Scientist: How can a nanobody grip a site where tyrosine rings, which invite burial, sit among polar and charged groups that need partners or water? The target is large ribosomal subunit protein uL18 from Spirochaetota.

Target: MDKKKEKLFRRKSKIRSKISGSAEKPRLTVYKSQRYIYAQIINDQDGKTICSAYTGELVSADEKKNTKSFKNIDYAVKLGKLIADKALKNNIQNIVFDRNGKIYHGRIKSLAEAARQNGLKF

Starting nanobody: QVQLVESGGGLVQPGGSLRLSCAASGFTFGPESMGWYRQAPGKQRELVARFFSNGFINYADSVKGRFTISGDNAKNTVYLQMNSLKPEDTAVYYCNAEAYDPYDDDVVYDYWGQGTQVTVSS

Predicted complex (target, then binder):
Amino acid sequence: MDKKKEKLFRRKSKIRSKISGSAEKPRLTVYKSQRYIYAQIINDQDGKTICSAYTGELVSADEKKNTKSFKNIDYAVKLGKLIADKALKNNIQNIVFDRNGKIYHGRIKSLAEAARQNGLKF
Amino acid sequence: QVQLVESGGGLVQPGGSLRLSCAASGFTFGPESMGWYRQAPGKQRELVARFFSNGFINYADSVKGRFTISGDNAKNTVYLQMNSLKPEDTAVYYCNAEAYDPYDDDVVYDYWGQGTQVTVSS
């Protein structure tokens, strides 16, 4: 069990230092879990999350009962629009996109393109 | 058998504070996330705040800055500290927990509490 965690930790340590956000150009980062996609806009200078969203915000409690996950491409597009809207309400237009080491395609690409189309610059 | 027990609801004046708690039991490996929804009369149940085991926290825009969600993973308990309460916060507040199947982590179960009434009125 712990061998897999140790190996993943070493890889993360080698990658994580290249992307940093500021108050003027905060970092948009994207994570996936078994059920959801998450997006955060972070000012790394003070460690604050300026805004965040996840695909669970896009569904009613009734839909949540009947659907096992909310992480397909359609939800990724909707999340990109949502995080862009929240960023603009916080007066953020310029961001640095952080793929978290993931390849830029599929759901990550769809989210990023939707965020661009909805007003974010990166 | 999973059970969620909410407590801490009540009547409070505008500007006041309440602390909700939700204790979960019956999980084999503990929940992946726990959170709060609320439902005002005549409205759909809406997400208020959610605490994830990996440390991600999400708030609805209407409560951000006023409400704080926290968790005690050792006790499988989540708390919602509600400050600066407004009449529009009046609702039944429901605890929700999500857990993966202990034998198939592609399967997610939702669990709901019975709800606790919060009333903000002079």

Colleague: Every structure and binding effect here comes from calculation rather than experiment. Numbering is sequential along each chain, not an antibody scheme, and the template is the best design so far.

Scientist: The first trial is Asn58→Phe/Tyr100→Gln. In the binder's CDR2, Asn58 touches target Tyr54 and hydrogen-bonds to target Glu57; in CDR3, Tyr100 touches target Gln34. Would the variant bind less well?

Colleague: No, it is predicted to bind far better, and becomes the template. The binder shifts, laying Phe58 across target Tyr38, Gln40, Ser52, Ala53 and Tyr54, while Gln100 hydrogen-bonds to target Gln34. Covering those strands with a ring plausibly helps, though the substitutions aren't separated here.

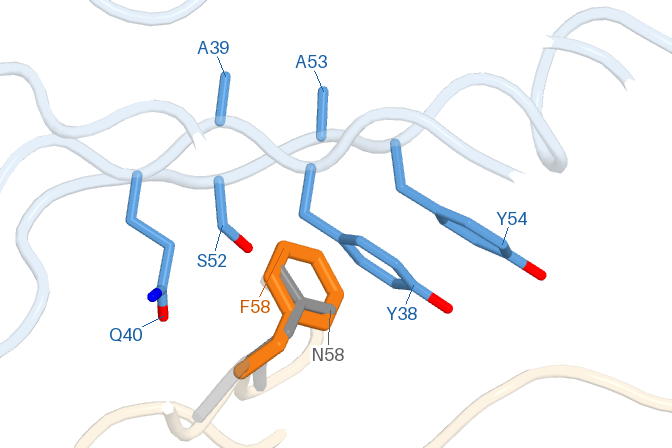
Asn58→Phe in the new pose near target Tyr38, Gln40 and Tyr54, with the old side chain gray, the new orange and the target blue. Dashes in these pictures mark polar contacts in a single prediction; the text follows the consensus of the predictions, so the two can differ.

Scientist: Binder Phe52 rests against target Tyr31, Ser33 and Tyr38. With Phe52→Val, does the binder become less sticky?

Colleague: Yes, far less in the prediction, with no reliable placement. Valine is probably too short to span that patch.

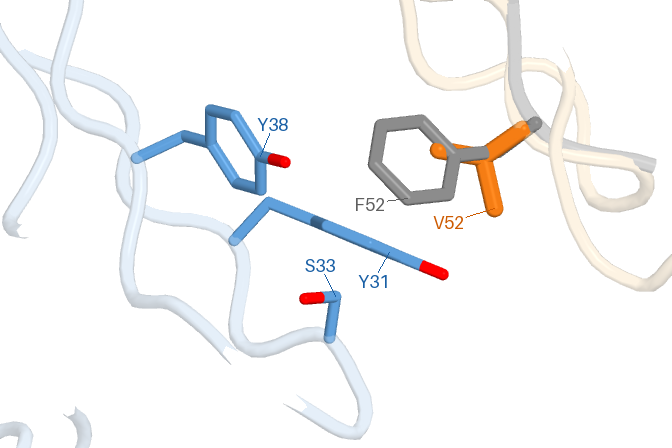
Phe52→Val overlaid on the earlier pose, near target Tyr31, Ser33 and Tyr38.

Scientist: Binder Asp105 grazes target Gln34; Val108 touches it too, and its backbone hydrogen-bonds to target Arg35. After Asp105→Asn/Val108→Glu, is binding more or less avid?

Colleague: Much less avid, the modelling suggests. No trustworthy arrangement emerges, so contacts can't tell us why.

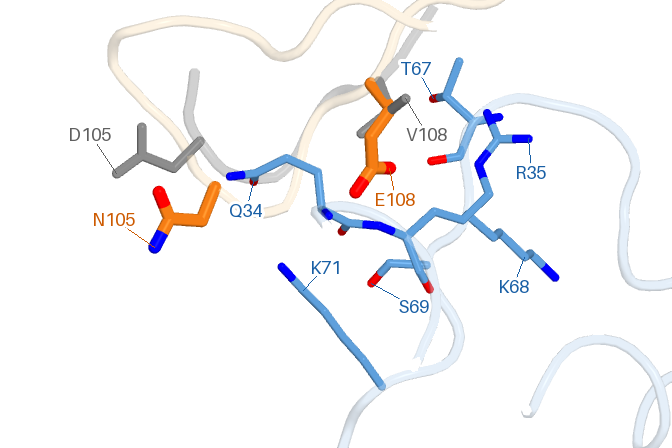
Asp105→Asn/Val108→Glu overlaid on the earlier pose, near target Gln34 and Arg35.

Scientist: Binder Glu98 brushes target Arg35 and Tyr36, and Gln100 hydrogen-bonds to target Gln34. Would Glu98→Tyr/Gln100→Ala bind less well?

Colleague: Yes, predicted binding is far worse and the placement uncertain. Either added bulk or the lost hydrogen bond could be responsible.

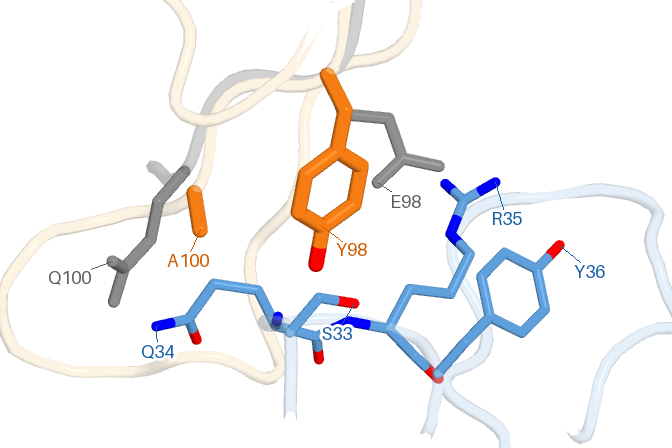
Glu98→Tyr/Gln100→Ala overlaid on the earlier pose, near target Gln34, Arg35 and Tyr36.

Scientist: Binder Phe29, in CDR1, makes no lasting contact, while Phe56 lies against target Tyr31 and Tyr38. Is Phe29→Ser/Phe56→Tyr less sticky?

Colleague: No, it is computed to be stickier, and both substitutions join the template. Tyr56 stays against target Tyr31 and hydrogen-bonds to target Gln40. That polar partnership may explain the gain, though Ser29, still without steady contact, could contribute indirectly.

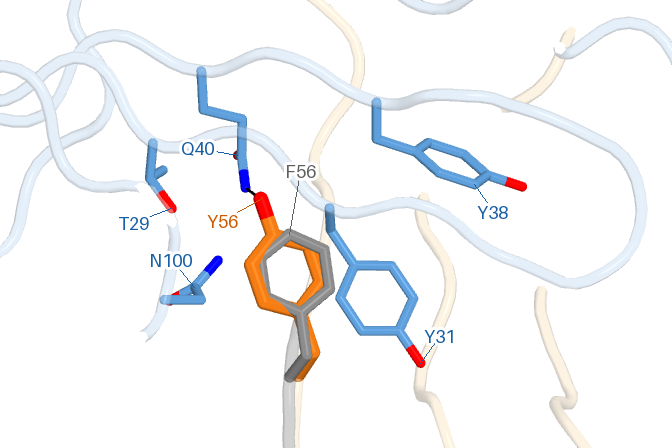
Phe56→Tyr near target Tyr31, Tyr38 and Gln40.

Scientist: Binder Phe58 covers the strands carrying target Tyr38 and Tyr54. After the reversal Phe58→Asn, is binding more or less avid?

Colleague: Far less avid by prediction, with no dependable pose. This isolates position 58 and supports the idea that its ring anchors the binder.

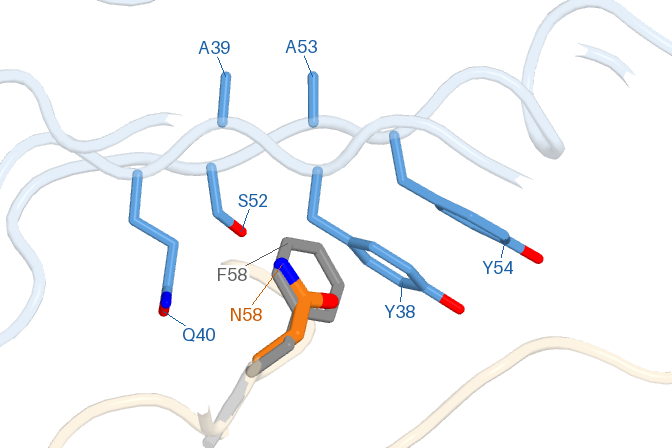
Phe58→Asn overlaid on the earlier pose, near target Tyr38, Gln40 and Tyr54.

Scientist: Binder Asn54 hydrogen-bonds to target Tyr31; Tyr56 touches that residue and bonds to target Gln40. Would Asn54→Tyr/Tyr56→Arg bind less well?

Colleague: Yes, it is expected to bind far less well, and its placement is unresolved. Disturbing both partners of target Tyr31 may be costly, but neither substitution can be singled out.

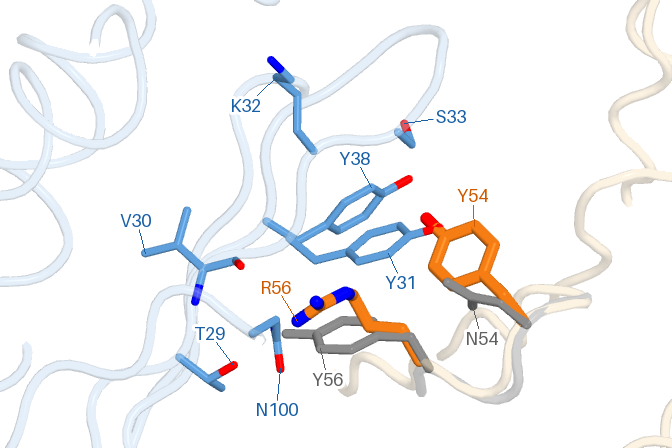
Asn54→Tyr/Tyr56→Arg overlaid on the earlier pose, near target Tyr31 and Tyr38.

Scientist: Binder Arg50 just reaches target Tyr38, and Phe52 spans target Tyr31, Ser33 and Tyr38. Does Arg50→Lys/Phe52→Asn make the binder less sticky?

Colleague: Yes, much less, as modelled. In a different pose, Lys50 meets target Tyr54, while Asn52 hydrogen-bonds to target Tyr31 and touches target Tyr38. These contacts apparently can't replace the ring's packing.

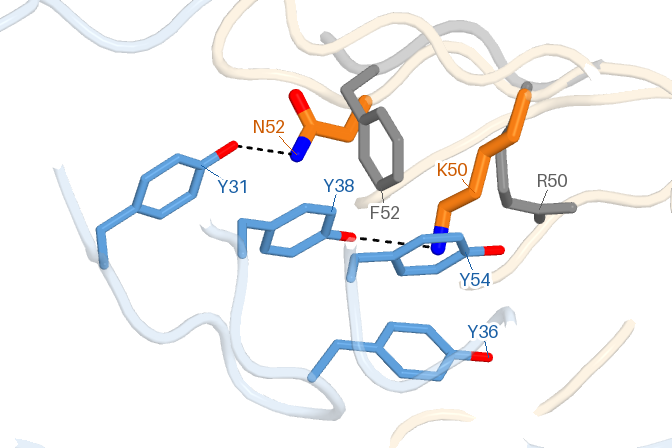
Arg50→Lys/Phe52→Asn in the new pose, near target Tyr31, Tyr38 and Tyr54.

Scientist: Binder Asn54 both touches and hydrogen-bonds to target Tyr31. After Asn54→Asp, is binding more or less avid?

Colleague: More avid, the prediction says, so this becomes the template. Asp54 keeps both contacts, and binder Glu32 gains a hydrogen bond to the backbone of target Gln34. A carboxylate may accept the tyrosine's hydrogen bond more strongly than an amide does.

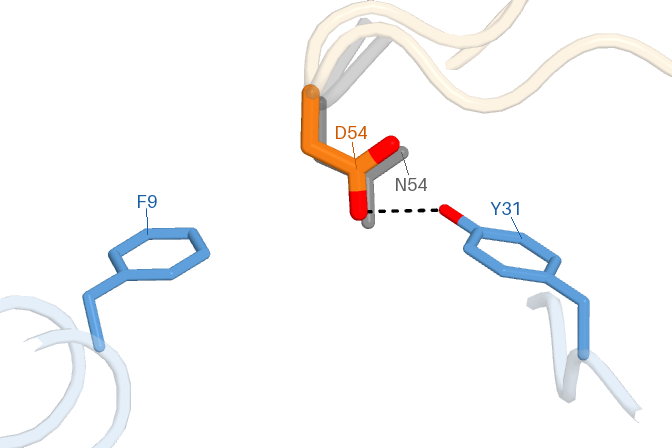
Asn54→Asp near target Phe9 and Tyr31.

Scientist: Binder Phe52 meets target Tyr31, Ser33 and Tyr38; Val108 lies along target Gln34 and Arg35. Would Phe52→Met/Val108→Glu bind less well?

Colleague: Yes, far less well in the model. The binder shifts: Met52 misses target Ser33, Glu108 loses target Arg35, and Glu32 leaves target Gln34. A nearby opposite charge doesn't guarantee a salt bridge, though either substitution could cause the loss.

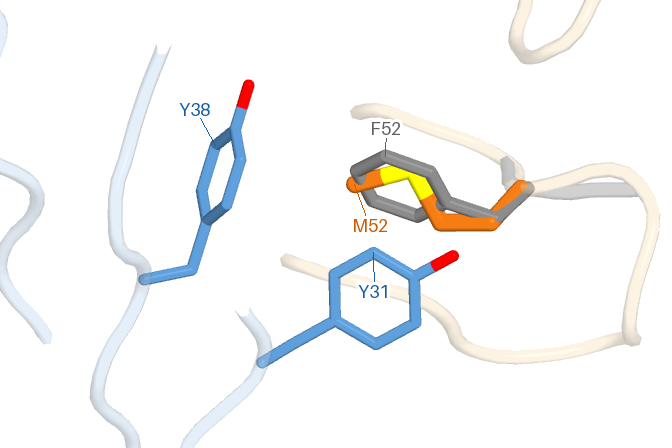
Phe52→Met in the new pose, near target Tyr31 and Tyr38.

Scientist: Binder Tyr56 hydrogen-bonds to target Gln40, part of the patch under Phe58. With Tyr56→Phe/Phe58→His, is the binder less sticky?

Colleague: Yes, predicted stickiness drops sharply. Phe56 touches target Tyr31, Tyr38 and Gln40 without that bond, and His58 retains only target Tyr38 and Ala53. Binder Tyr59 loses its backbone bond to target Gln40. These losses seem to outweigh a new bond from binder Asp61 to target Ser52.

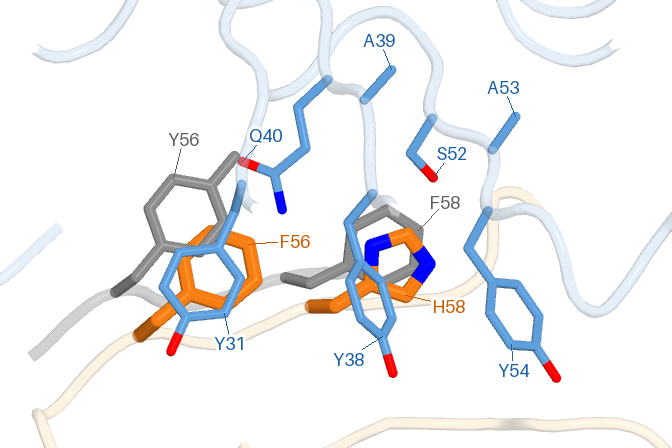
Tyr56→Phe/Phe58→His near target Tyr31, Tyr38, Gln40 and Ala53.

Scientist: Phe52→Tyr adds a hydroxyl to the ring facing target Tyr31, Ser33 and Tyr38. Is binding more or less avid?

Colleague: Far less avid, as computed. Tyr52 keeps those neighbours and even hydrogen-bonds to target Ser33 and Tyr38, but the pose shifts and binder Glu32 loses its bond to target Gln34. Accommodating the hydroxyl probably costs more than it returns.

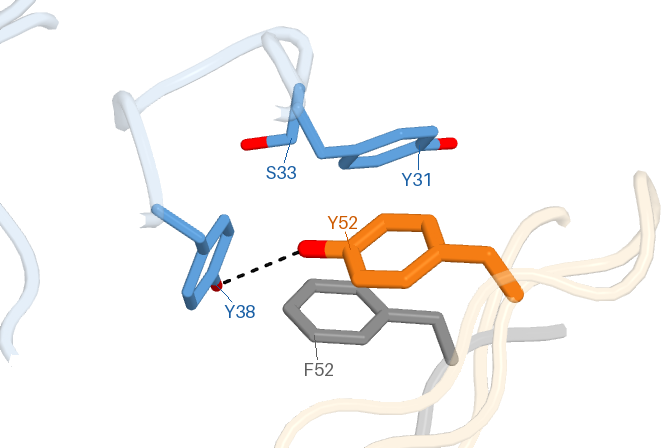
Phe52→Tyr near target Tyr31, Ser33 and Tyr38.

Scientist: Binder Arg50 grazes target Tyr38, and Ile57's backbone hydrogen-bonds to target Gln40. Would Arg50→Gln/Ile57→Met bind less well?

Colleague: No, about as well by prediction, so the template stays. Gln50 has no stable contact, and Met57 keeps the backbone bond, which presumably depends little on the side chain. Binder Glu32's bond disappears here too, so losing it can hardly explain the large drops alone.

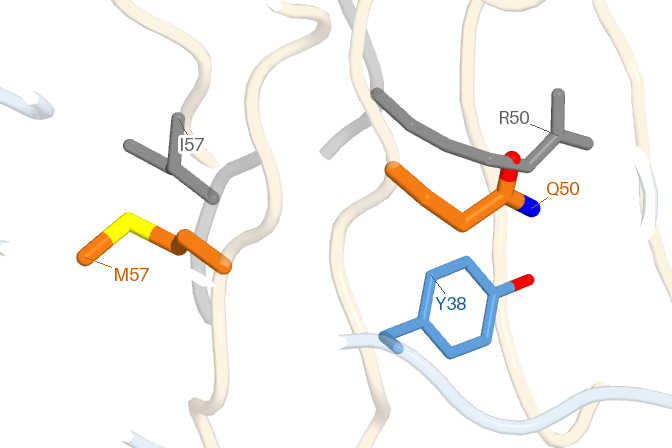
Arg50→Gln/Ile57→Met with target Tyr38.

Scientist: Binder Gln100 now only brushes target Gln34, while Phe52 sits on target Tyr31, Ser33 and Tyr38. Is Phe52→Tyr/Gln100→Tyr less sticky?

Colleague: Yes, far less in the calculation. Tyr100 rests against target Gln34, Tyr52 hydrogen-bonds to target Tyr38, and the binder shifts again. The hydroxyl at 52 is the likely cause, given its effect alone.

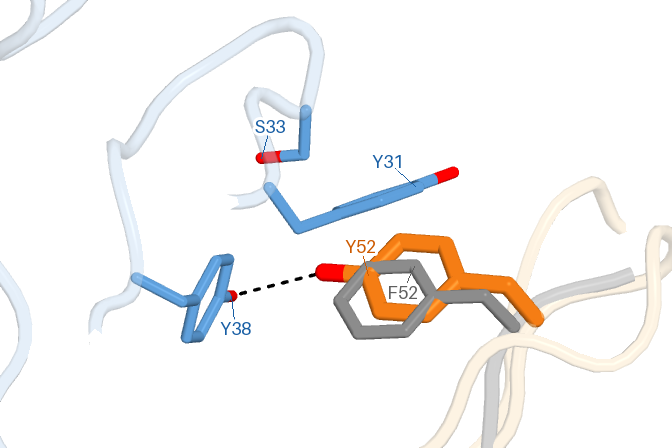
Phe52→Tyr beside target Tyr31, Ser33 and Tyr38.

Scientist: Binder Asp105 skims target Gln34, and Asp110 forms a salt bridge with target Arg35. After Asp105→Asn/Asp110→Ile, is binding more or less avid?

Colleague: Apparently neither; predicted binding looks unchanged, and the template stays. Asn105 remains marginal, and Ile110 packs against target Arg35, perhaps offsetting the lost bridge. Tolerance of Asn105 also casts suspicion on Glu108 in their earlier pairing.

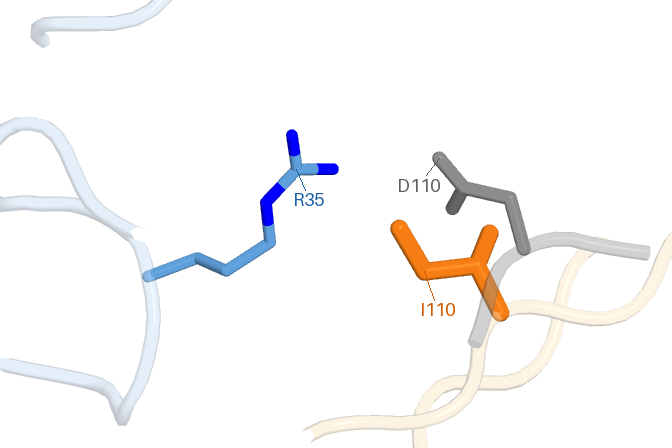
Asp110→Ile near target Arg35.

Scientist: Asp110→Glu lengthens the acid paired with target Arg35. Would it bind less well?

Colleague: No, it is expected to bind about as well, and isn't adopted. The bridge survives, though binder Val108 stops packing against that arginine. This spot seems accommodating.

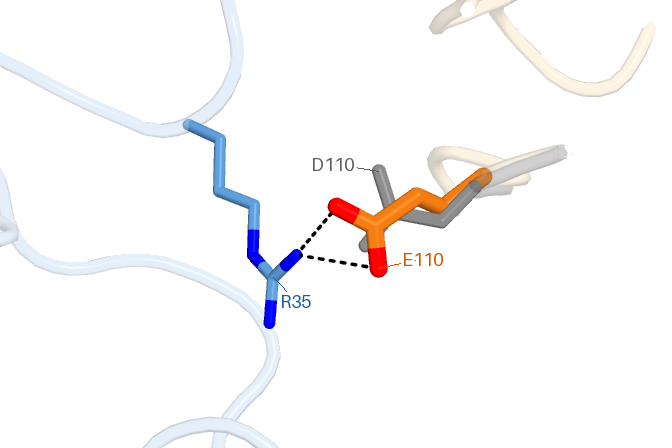
Asp110→Glu near target Arg35.

Scientist: Binder Phe58 covers target Tyr38, Gln40, Ser52, Ala53 and Tyr54. With Phe58→His alone, is the binder less sticky?

Colleague: Yes, far less, according to the prediction. His58 touches target Tyr54 and hydrogen-bonds to target Glu57, as the original asparagine does, and binder Lys64 stops packing against target Thr49 and Ile50. A smaller, polar ring seems unable to cover the patch.

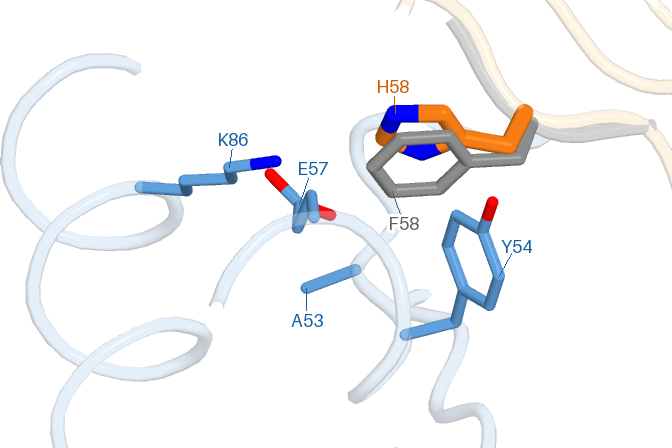
Phe58→His in the new pose, near target Ala53, Tyr54 and Glu57.

Scientist: Which design is best overall?

Colleague: The one carrying Phe29→Ser/Asn54→Asp/Phe56→Tyr/Asn58→Phe/Tyr100→Gln, predicted to bind far better than the start through a confidently modelled interface.

Its sequence: QVQLVESGGGLVQPGGSLRLSCAASGFTSGPESMGWYRQAPGKQRELVARFFSDGYIFYADSVKGRFTISGDNAKNTVYLQMNSLKPEDTAVYYCNAEAQDPYDDDVVYDYWGQGTQVTVSS

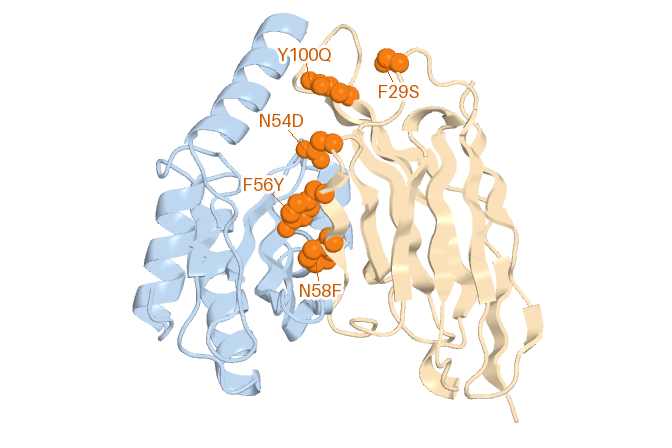
The final complex, target pale blue and binder pale orange, with side chains that differ from the start as orange spheres.

Scientist: So what does this target want from a binder?

Colleague: The predictions favor an interface carried by CDR2: phenylalanines at binder positions 52 and 58 against the tyrosine-rich strands, aspartate at 54 for target Tyr31, and probably tyrosine at 56 for target Gln40. Backbone hydrogen bonds from binder residues 57, 59 and 61 accompany them. In CDR3, valine at 108 seems worth keeping against target Gln34 and Arg35, whereas 110 accepts either acid or isoleucine. The predictions discourage smaller polar residues at 58, probably glutamate at 108, and either removing the ring at 52 or giving it a hydroxyl, even when that adds hydrogen bonds.